Reading a nanobody interface against a sigma-70 region 4 protein

The target, an RNA polymerase sigma-70 region 4 domain-containing protein: MKTFSMIREDLKNIRYYYSRQKEMTNSARIVGESTILKTIEAYNAAICQASPKLYELYVCMYVENKTQEAAAEEFGYAREHITRLNKQLLRFLQNHLTA

The starting nanobody: EVQLVESGGGLVQPGGSLTLSCAASGFTSPIILMAWYRQAPGKKRELVAGIFSGGATDYADSVKGRFTISRDNAKNSVYLQMNSLRAEDTAVYYCAARARGDENVPLLRRYWGQGTLVTVSS

Modelled complex:
């Protein structure tokens, strides 16, 4: 079972990967970056079992690389509500990730 | 070309009902999440309801018990049944969808419709 620290590190790496992808515009891309892509697929599989709100939060913050302030604006929530949702997301991921 | 087309908006009296529809076309990847957002004049756009392709749903607290989201995967359509409408439900309602963007990267893009106006007034 992953700790919160391990999940935060995975989320940081996922966020970084997607930020680099936005900067790479084309070129043939090979599904050969196996470690990070396997991690992304595991997280995507887990998040599809969550609620629509947690799914949207994951995409907003870690795929689209938005700040908590920007996410709050998109959801129509206060920033502290986004903080609580992100904690729920971490707990959900801890309970649904197997490795 | 990706399209989301909303319909079913209109003028309704308080306590009335409307059904919004959204038809999706042009998607080359499965649509994972469909949702309804709304925006009243001078306010921020807010999530109203969402539904996964597998059927799991979520609702804003302000609409729970009054609104029901449903989905027809064969038609790539999502519906919002709105009952017991109130003046504060007056807004432009937008359909949204999440699907993968790139073949080699599981980037989940959000696509928007043009919106349909719902006015609740006596």
């Amino acid at each position: 079972m992953k700790t919160f620290s391990m999940i935060r590190e995975d989320l940081k790496n996922i966020r970084y990967y997607y930020s680099r992808q936005k900067e790479m515009t084309n070129s043939a891309r090979i599904v050969g970056e196996s470690t990070i892509l396997k991690t992304i697929e595991a997280y995507n599989a887990a998040i599809c079992q969550a609620s629509p709100k947690l799914y949207e939060l994951y995409v907003c913050m870690y795929v689209e690389n938005k700040t908590q302030e920007a996410a709050a604006e998109e959801f129509g929530y206060a920033r502290e509500h986004i903080t609580r949702l992100n904690k729920q997301l971490l707990r959900f991921l801890q309970n649904h990730l197997t490795a | 070309e990706v399209q989301l087309v909303e319909s079913g908006g209109g003028l309704v009296q308080p306590g009335g009902s409307l059904t919004l529809s959204c038809a999706a076309s042009g998607f080359t990847s499965p649509i994972i999440l469909m949702a309804w957002y709304r925006q009243a004049p001078g306010k921020k756009r807010e999530l109203v309801a969402g539904i996964f392709s597998g059927g799991a749903t979520d609702y804003a607290d302000s609409v729970k018990g009054r609104f029901t989201i449903s989905r027809d995967n064969a038609k790539n359509s999502v519906y919002l049944q709105m009952n017991s409408l109130r003046a504060e439900d007056t807004a432009v309602y937008y359909c949204a969808a999440r699907a993968r963007g790139d073949e080699n990267v599981p980037l989940l893009r959000r696509y928007w419709g043009q919106g349909t106006l719902v006015t609740v007034s006596s």

The site is mostly helical. Target P52, K53 and Y55 face the binder's CDR1 and CDR2 loops, while CDR3 reaches across to target Y18 and I40 and meets an acidic cluster of E56, E64 and E74. Mutations always refer to the binder, and numbering is sequential along each chain, with no antibody scheme. Every structure and binding verdict here comes from computation rather than experiment. Each variant is built on the best design so far, the incumbent, and compared with it.

The first variant combines A56G in CDR2 with V105P and P106T in CDR3. Honestly, the prediction looks like a wash. Position 105 loses its packing on target Y18 and Q21, and the backbone hydrogen bond from 106 moves from target Y18 to N44. Position 56 still only grazes target P52. The starting design stays.

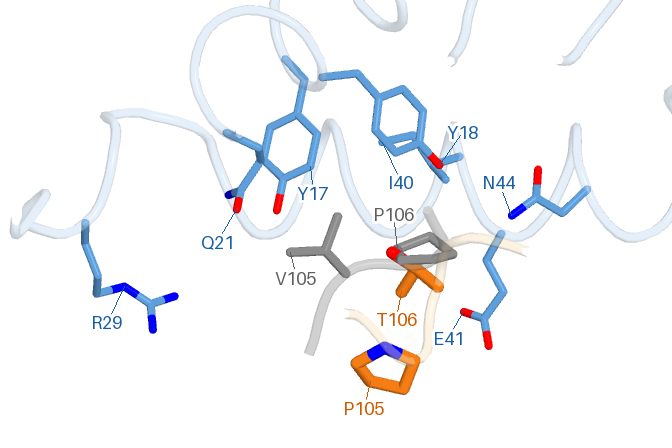
V105P and P106T near target Y18, Q21 and N44, with old side chains gray, new ones orange and target residues blue. Dashes in these pictures mark polar contacts in a single prediction; the text follows the consensus of the predictions, so the two can differ.

Next, D58Y in CDR2 is evaluated with R100G and R110H in CDR3, and the predicted effect on binding is unfavorable. Binder D58 had rested against target P52 and K53, R110 had formed salt bridges with target E56 and E74, and R100 had no stable partner. The variant cannot be placed reliably. Losing the bridges is a plausible cause, though the mutations are not separated here.

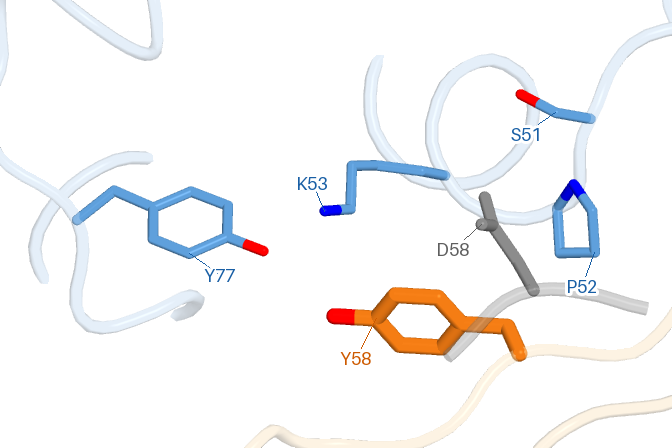
D58Y beside target P52, K53 and Y77.

Between the incumbent and the P106K variant, neither is predicted to be the better binder. The backbone hydrogen bond to target Y18 survives, and lysine lies against target L37 where proline met I40. Neighboring binder V105 loses its packing with no evident net cost.

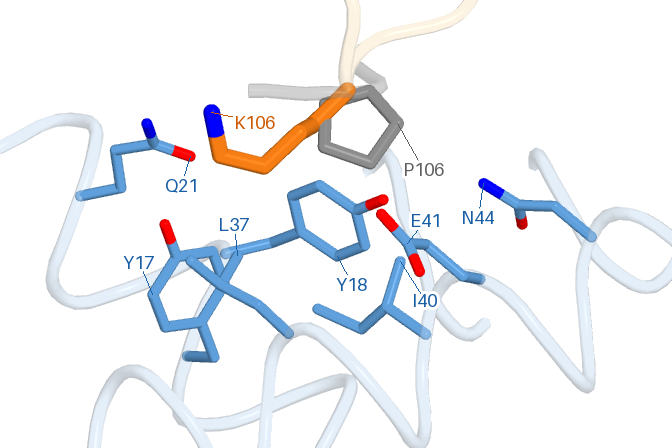
P106K near target Y18, L37 and I40.

The F52T variant, in CDR2, is expected to bind more tightly than the incumbent. Phenylalanine had covered target S51, P52 and Y55, whereas the smaller threonine keeps only P52, and binder V105 lets go of target Y18 and Q21. These contacts do not explain the gain. F52T is carried forward.

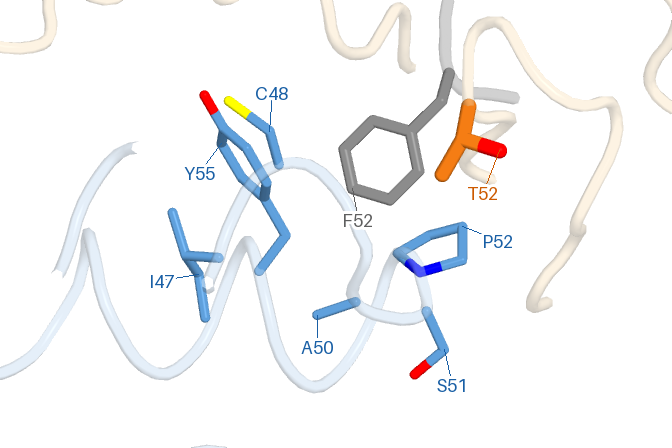
F52T beside target S51, P52 and Y55.

A variant with G50E and A56V in CDR2 and L108Y in CDR3 shows far poorer predicted binding. The small binder residues G50 and A56 had skimmed target P52, while L108 lay against target N44, Y55 and Y58. All three mutations add bulk, so crowding is possible, but there is no dependable structure to check.

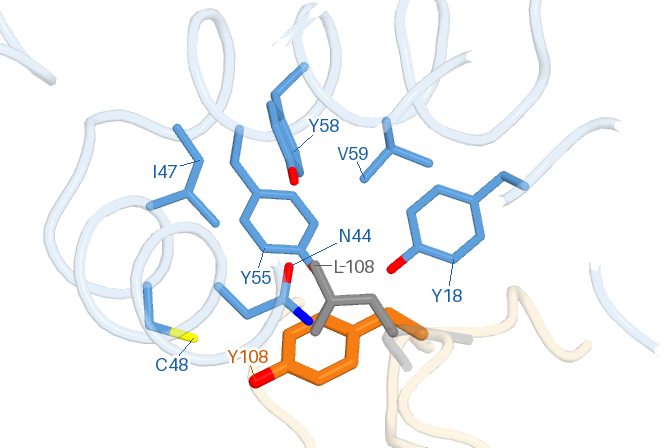
L108Y among target N44, Y55 and Y58.

The D58I mutant looks like a step backward in the prediction. Aspartate had packed against target P52 and K53 and hydrogen-bonded to the K53 backbone. An isoleucine side chain cannot make that bond, which may contribute, although the variant's placement is uncertain.

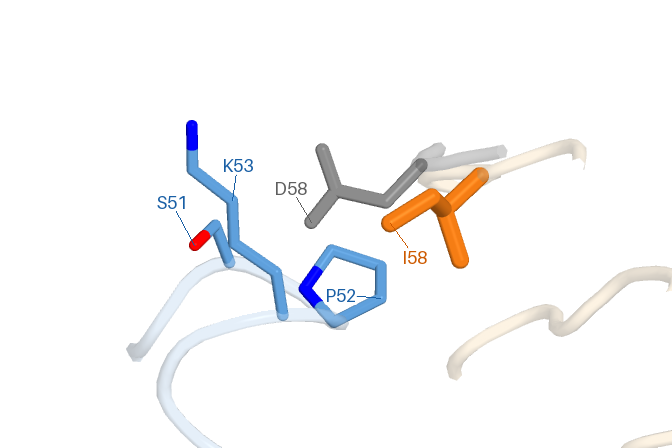
D58I beside target S51, P52 and K53.

For L33E, in CDR1, the computed call is unfavorable. Leucine had nestled against target P52, Y55 and E56. No convincing arrangement emerges for glutamate, which would presumably bring a negative charge against two rings and another acid.

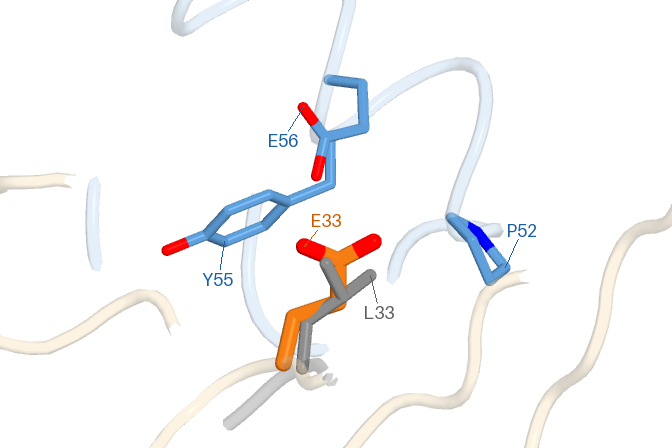
L33E facing target P52, Y55 and E56.

Of the incumbent and the CDR3 variant R98H, the better predicted binder is the variant, by a wide margin. Histidine keeps the packing on target Y55 and V59, and trades salt bridges with E56 and E64 for packing and a hydrogen bond with E56. Binder framework residue Y37 also settles against E56. A compact polar ring may fit this spot better than a long charged chain. R98H joins F52T in the incumbent.

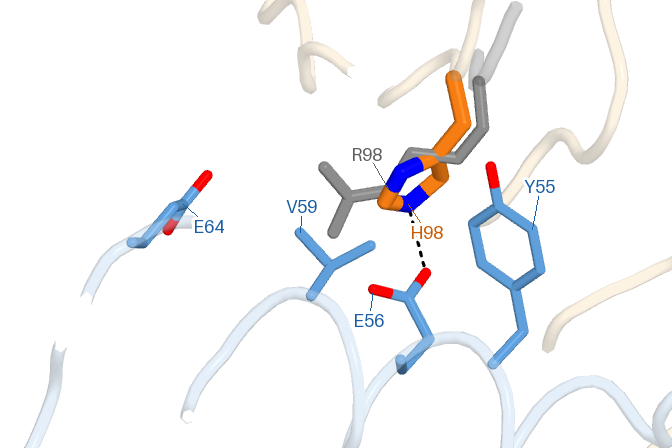
R98H with target Y55, E56, V59 and E64.

The A56R variant is expected to bind about as well as the incumbent. Where alanine hardly reached target P52, arginine lies along S51 and P52 and hydrogen-bonds to the Q49 backbone. The added contacts bring no clear benefit, so alanine stays.

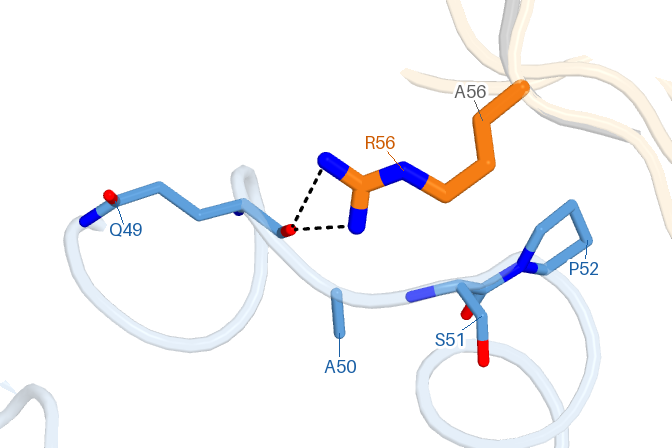
A56R alongside target Q49, A50, S51 and P52.

Combining L33F, I51P and R110Q, one in each CDR, gives far poorer predicted binding. Phenylalanine enlarges a side chain already fitted against target P52, Y55 and E56. Proline could distort the backbone at a position that only brushed P52. Glutamine removes the charge that paired with target E56, E64 and E74. The complex is too uncertain to apportion blame.

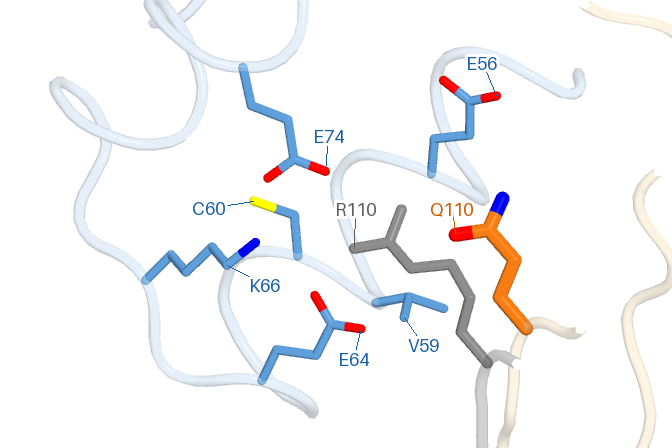
R110Q near target E56, E64, K66 and E74.

On its own, A56G looks like a wash in the prediction. Alanine and glycine both make only glancing contact with target P52, so the methyl group appears to add little.

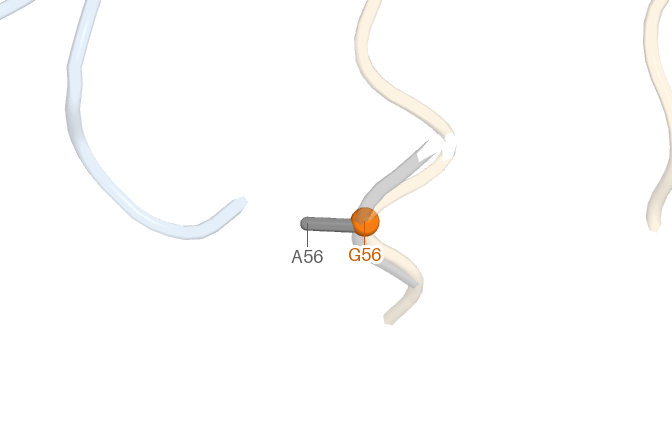
A56G, with no target residue close enough to be drawn.

L108W is evaluated next, and the computed call on binding is unfavorable. Tryptophan keeps leucine's backbone hydrogen bond to target Y18 and its packing on N44, and also reaches target I47, C48, Y55 and Y58. Meanwhile, binder I32 loses touch with target C48. The large ring may disturb the surrounding fit even as it touches more of the target.

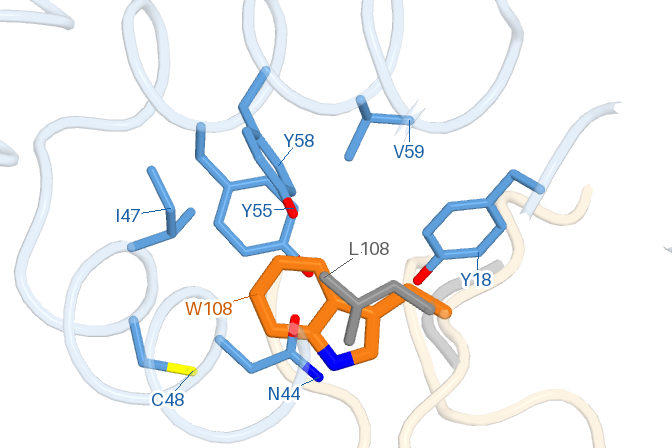
L108W among target N44, I47, C48, Y55 and Y58.

Between the incumbent and D58Y alone, the prediction favors neither. Tyrosine still rests on target P52 and K53 and gains a hydrogen bond to target Y77, while the bonds from binder positions 58 and 59 to K53 disappear. The new bond may offset the loss, an option isoleucine lacked, though that mutation was made on an earlier incumbent.

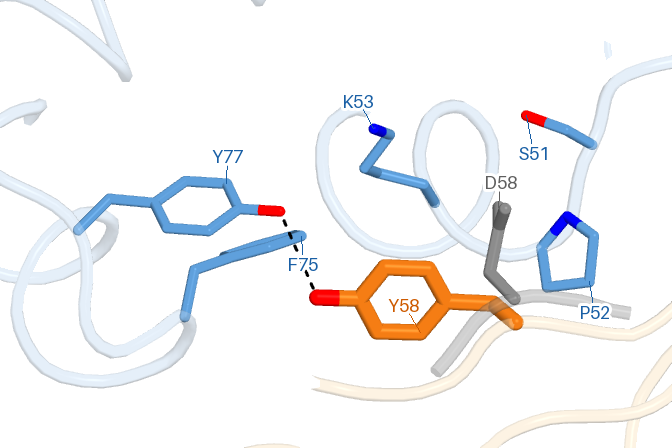
D58Y with target P52, K53, F75 and Y77.

The P106G variant is predicted to match the incumbent. Glycine gives up proline's packing on target L37 and E41 but retains the backbone hydrogen bond to N44, suggesting that the proline ring is dispensable.

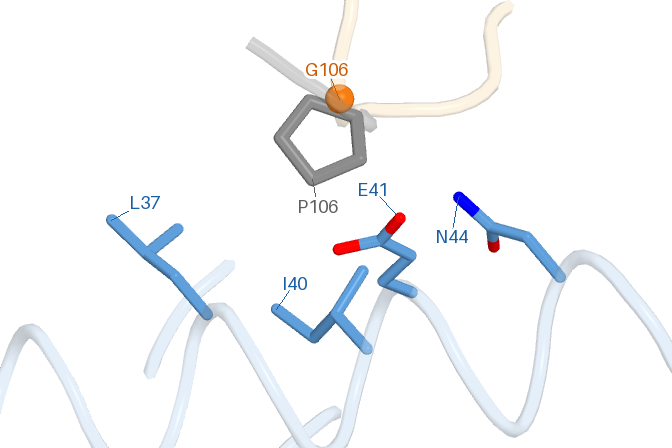
P106G near target L37, E41 and N44.

A variant carrying T52F, A56R and P106R shows better predicted binding. The restored phenylalanine spreads over target C48, A50, S51, P52 and Y55, where threonine met only P52. Binder R56 hydrogen-bonds to the backbones of target C48 and A50, and R106 adds a salt bridge with target E41 to proline's contacts. The binder framework also gains contacts with target F75, G76 and Y77, while losing a salt bridge to E73 and a backbone bond to E74.

No single mutation can take the credit. A56R alone was neutral, and threonine beat phenylalanine before R98H arrived, so context may matter. All three mutations are carried forward.

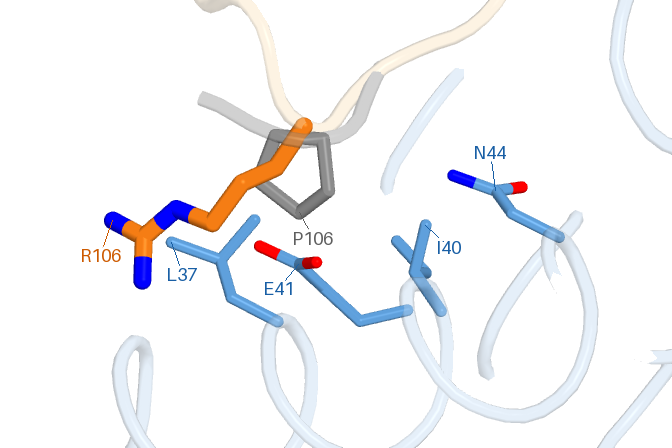
P106R near target L37, I40, E41 and N44.

Honestly, the CDR3 mutant E103K looks like a wash as modelled. Neither side chain holds a lasting contact with the target, which probably explains why reversing the charge does so little.

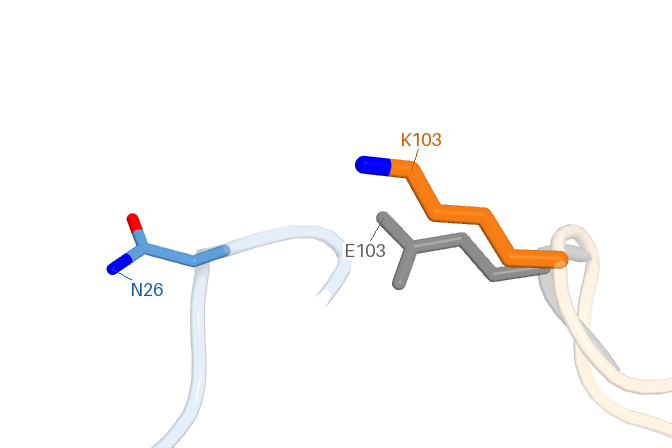
E103K with target N26.

L108W is evaluated again on the new incumbent, and the predicted effect is strongly unfavorable. Tryptophan still packs against target N44 and now hydrogen-bonds to it, but the backbone bond to target Y18 is gone. Binder Y37 and K44 also lose their contacts with target F75, G76 and Y77, suggesting that the extra bulk shifts how the nanobody sits.

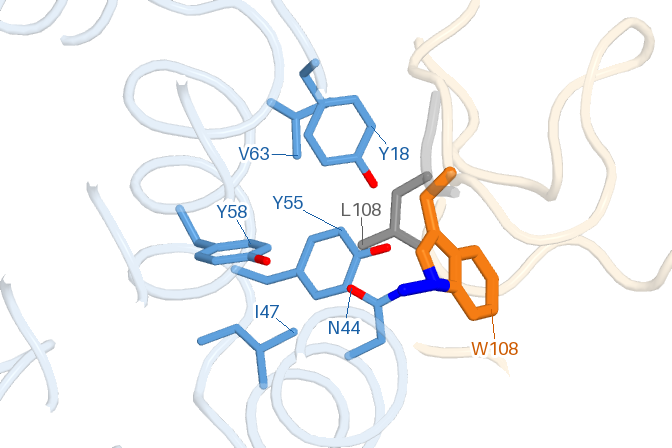
L108W among target Y18, N44, Y55 and Y58.

Of the incumbent and the CDR2 variant T57V, neither comes out ahead in predicted binding. Swapping a hydroxyl for a methyl leaves this residue at the fringe of the site, just brushing target P52.

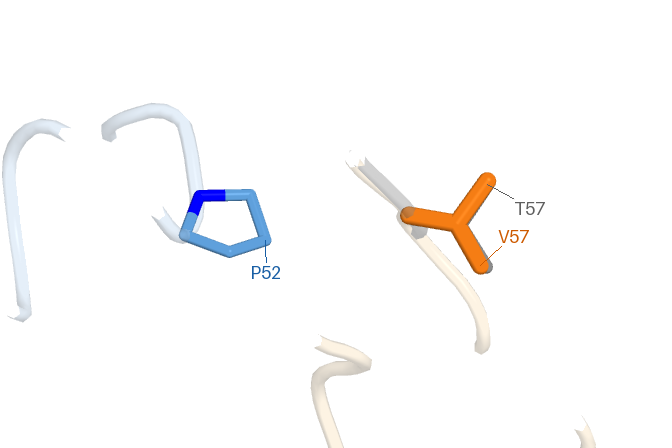
T57V beside target P52.

The R110Q variant is expected to bind far less tightly than the incumbent. Arginine had bridged target E56, E64 and E74 and leaned on V59, whereas neutral glutamine scarcely reaches E56, V59 and E64. The framework contacts with target F75, G76 and Y77 also go, and contacts regained elsewhere do not compensate. With this mutation isolated, the likeliest reading is that the acidic cluster needs its positive partner, even with target K66 nearby.

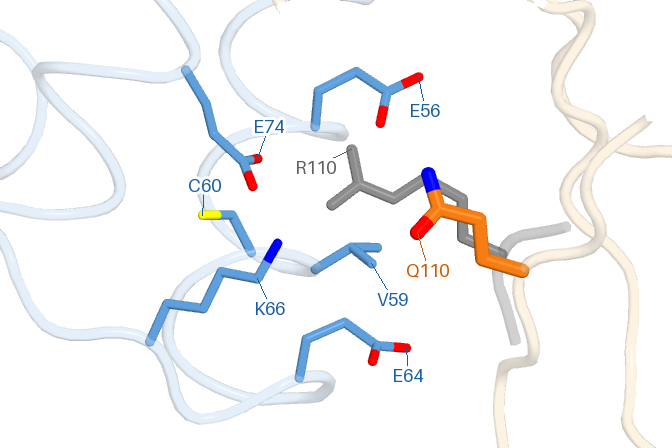
R110Q facing target E56, V59, E64 and E74.

The best design overall is the incumbent formed by T52F, A56R and P106R, and it is predicted to bind far better than the start. Since position 52 returns to phenylalanine, its net mutations are A56R, R98H and P106R.

Its sequence: EVQLVESGGGLVQPGGSLTLSCAASGFTSPIILMAWYRQAPGKKRELVAGIFSGGRTDYADSVKGRFTISRDNAKNSVYLQMNSLRAEDTAVYYCAAHARGDENVRLLRRYWGQGTLVTVSS

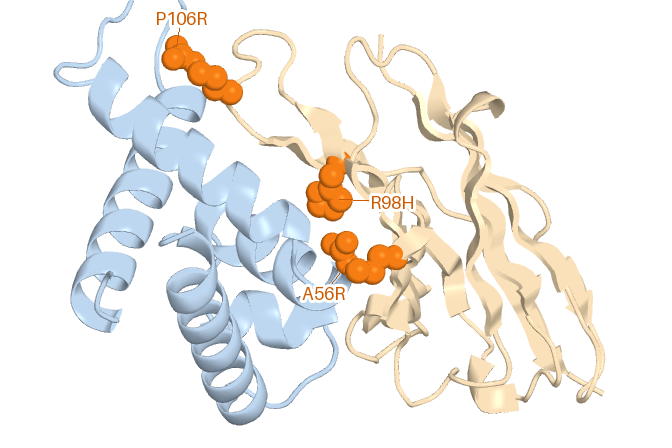
The final complex, with the target pale blue, the binder pale orange and the side chains changed by A56R, R98H and P106R as orange spheres.

Against this target, the predictions most clearly favor arginine at binder position 110, facing target E56, E64 and E74, and a compact histidine at 98, against target Y55, E56 and V59. They also favor leucine at binder 33 and 108, and a hydrogen-bonding side chain such as aspartate or tyrosine at 58. Binder F52, R56 and R106 are favored as a set, supplying aromatic packing around target P52, hydrogen bonds to the nearby backbone and a partner for target E41. Binder framework residues Y37, K44, R45 and L47 complete the modelled interface, though none was varied.

The predictions tolerate the substitutions tried at binder 57 and 103. They argue against an acid at 33, isoleucine at 58, tryptophan at 108 and removing the positive charge at 110.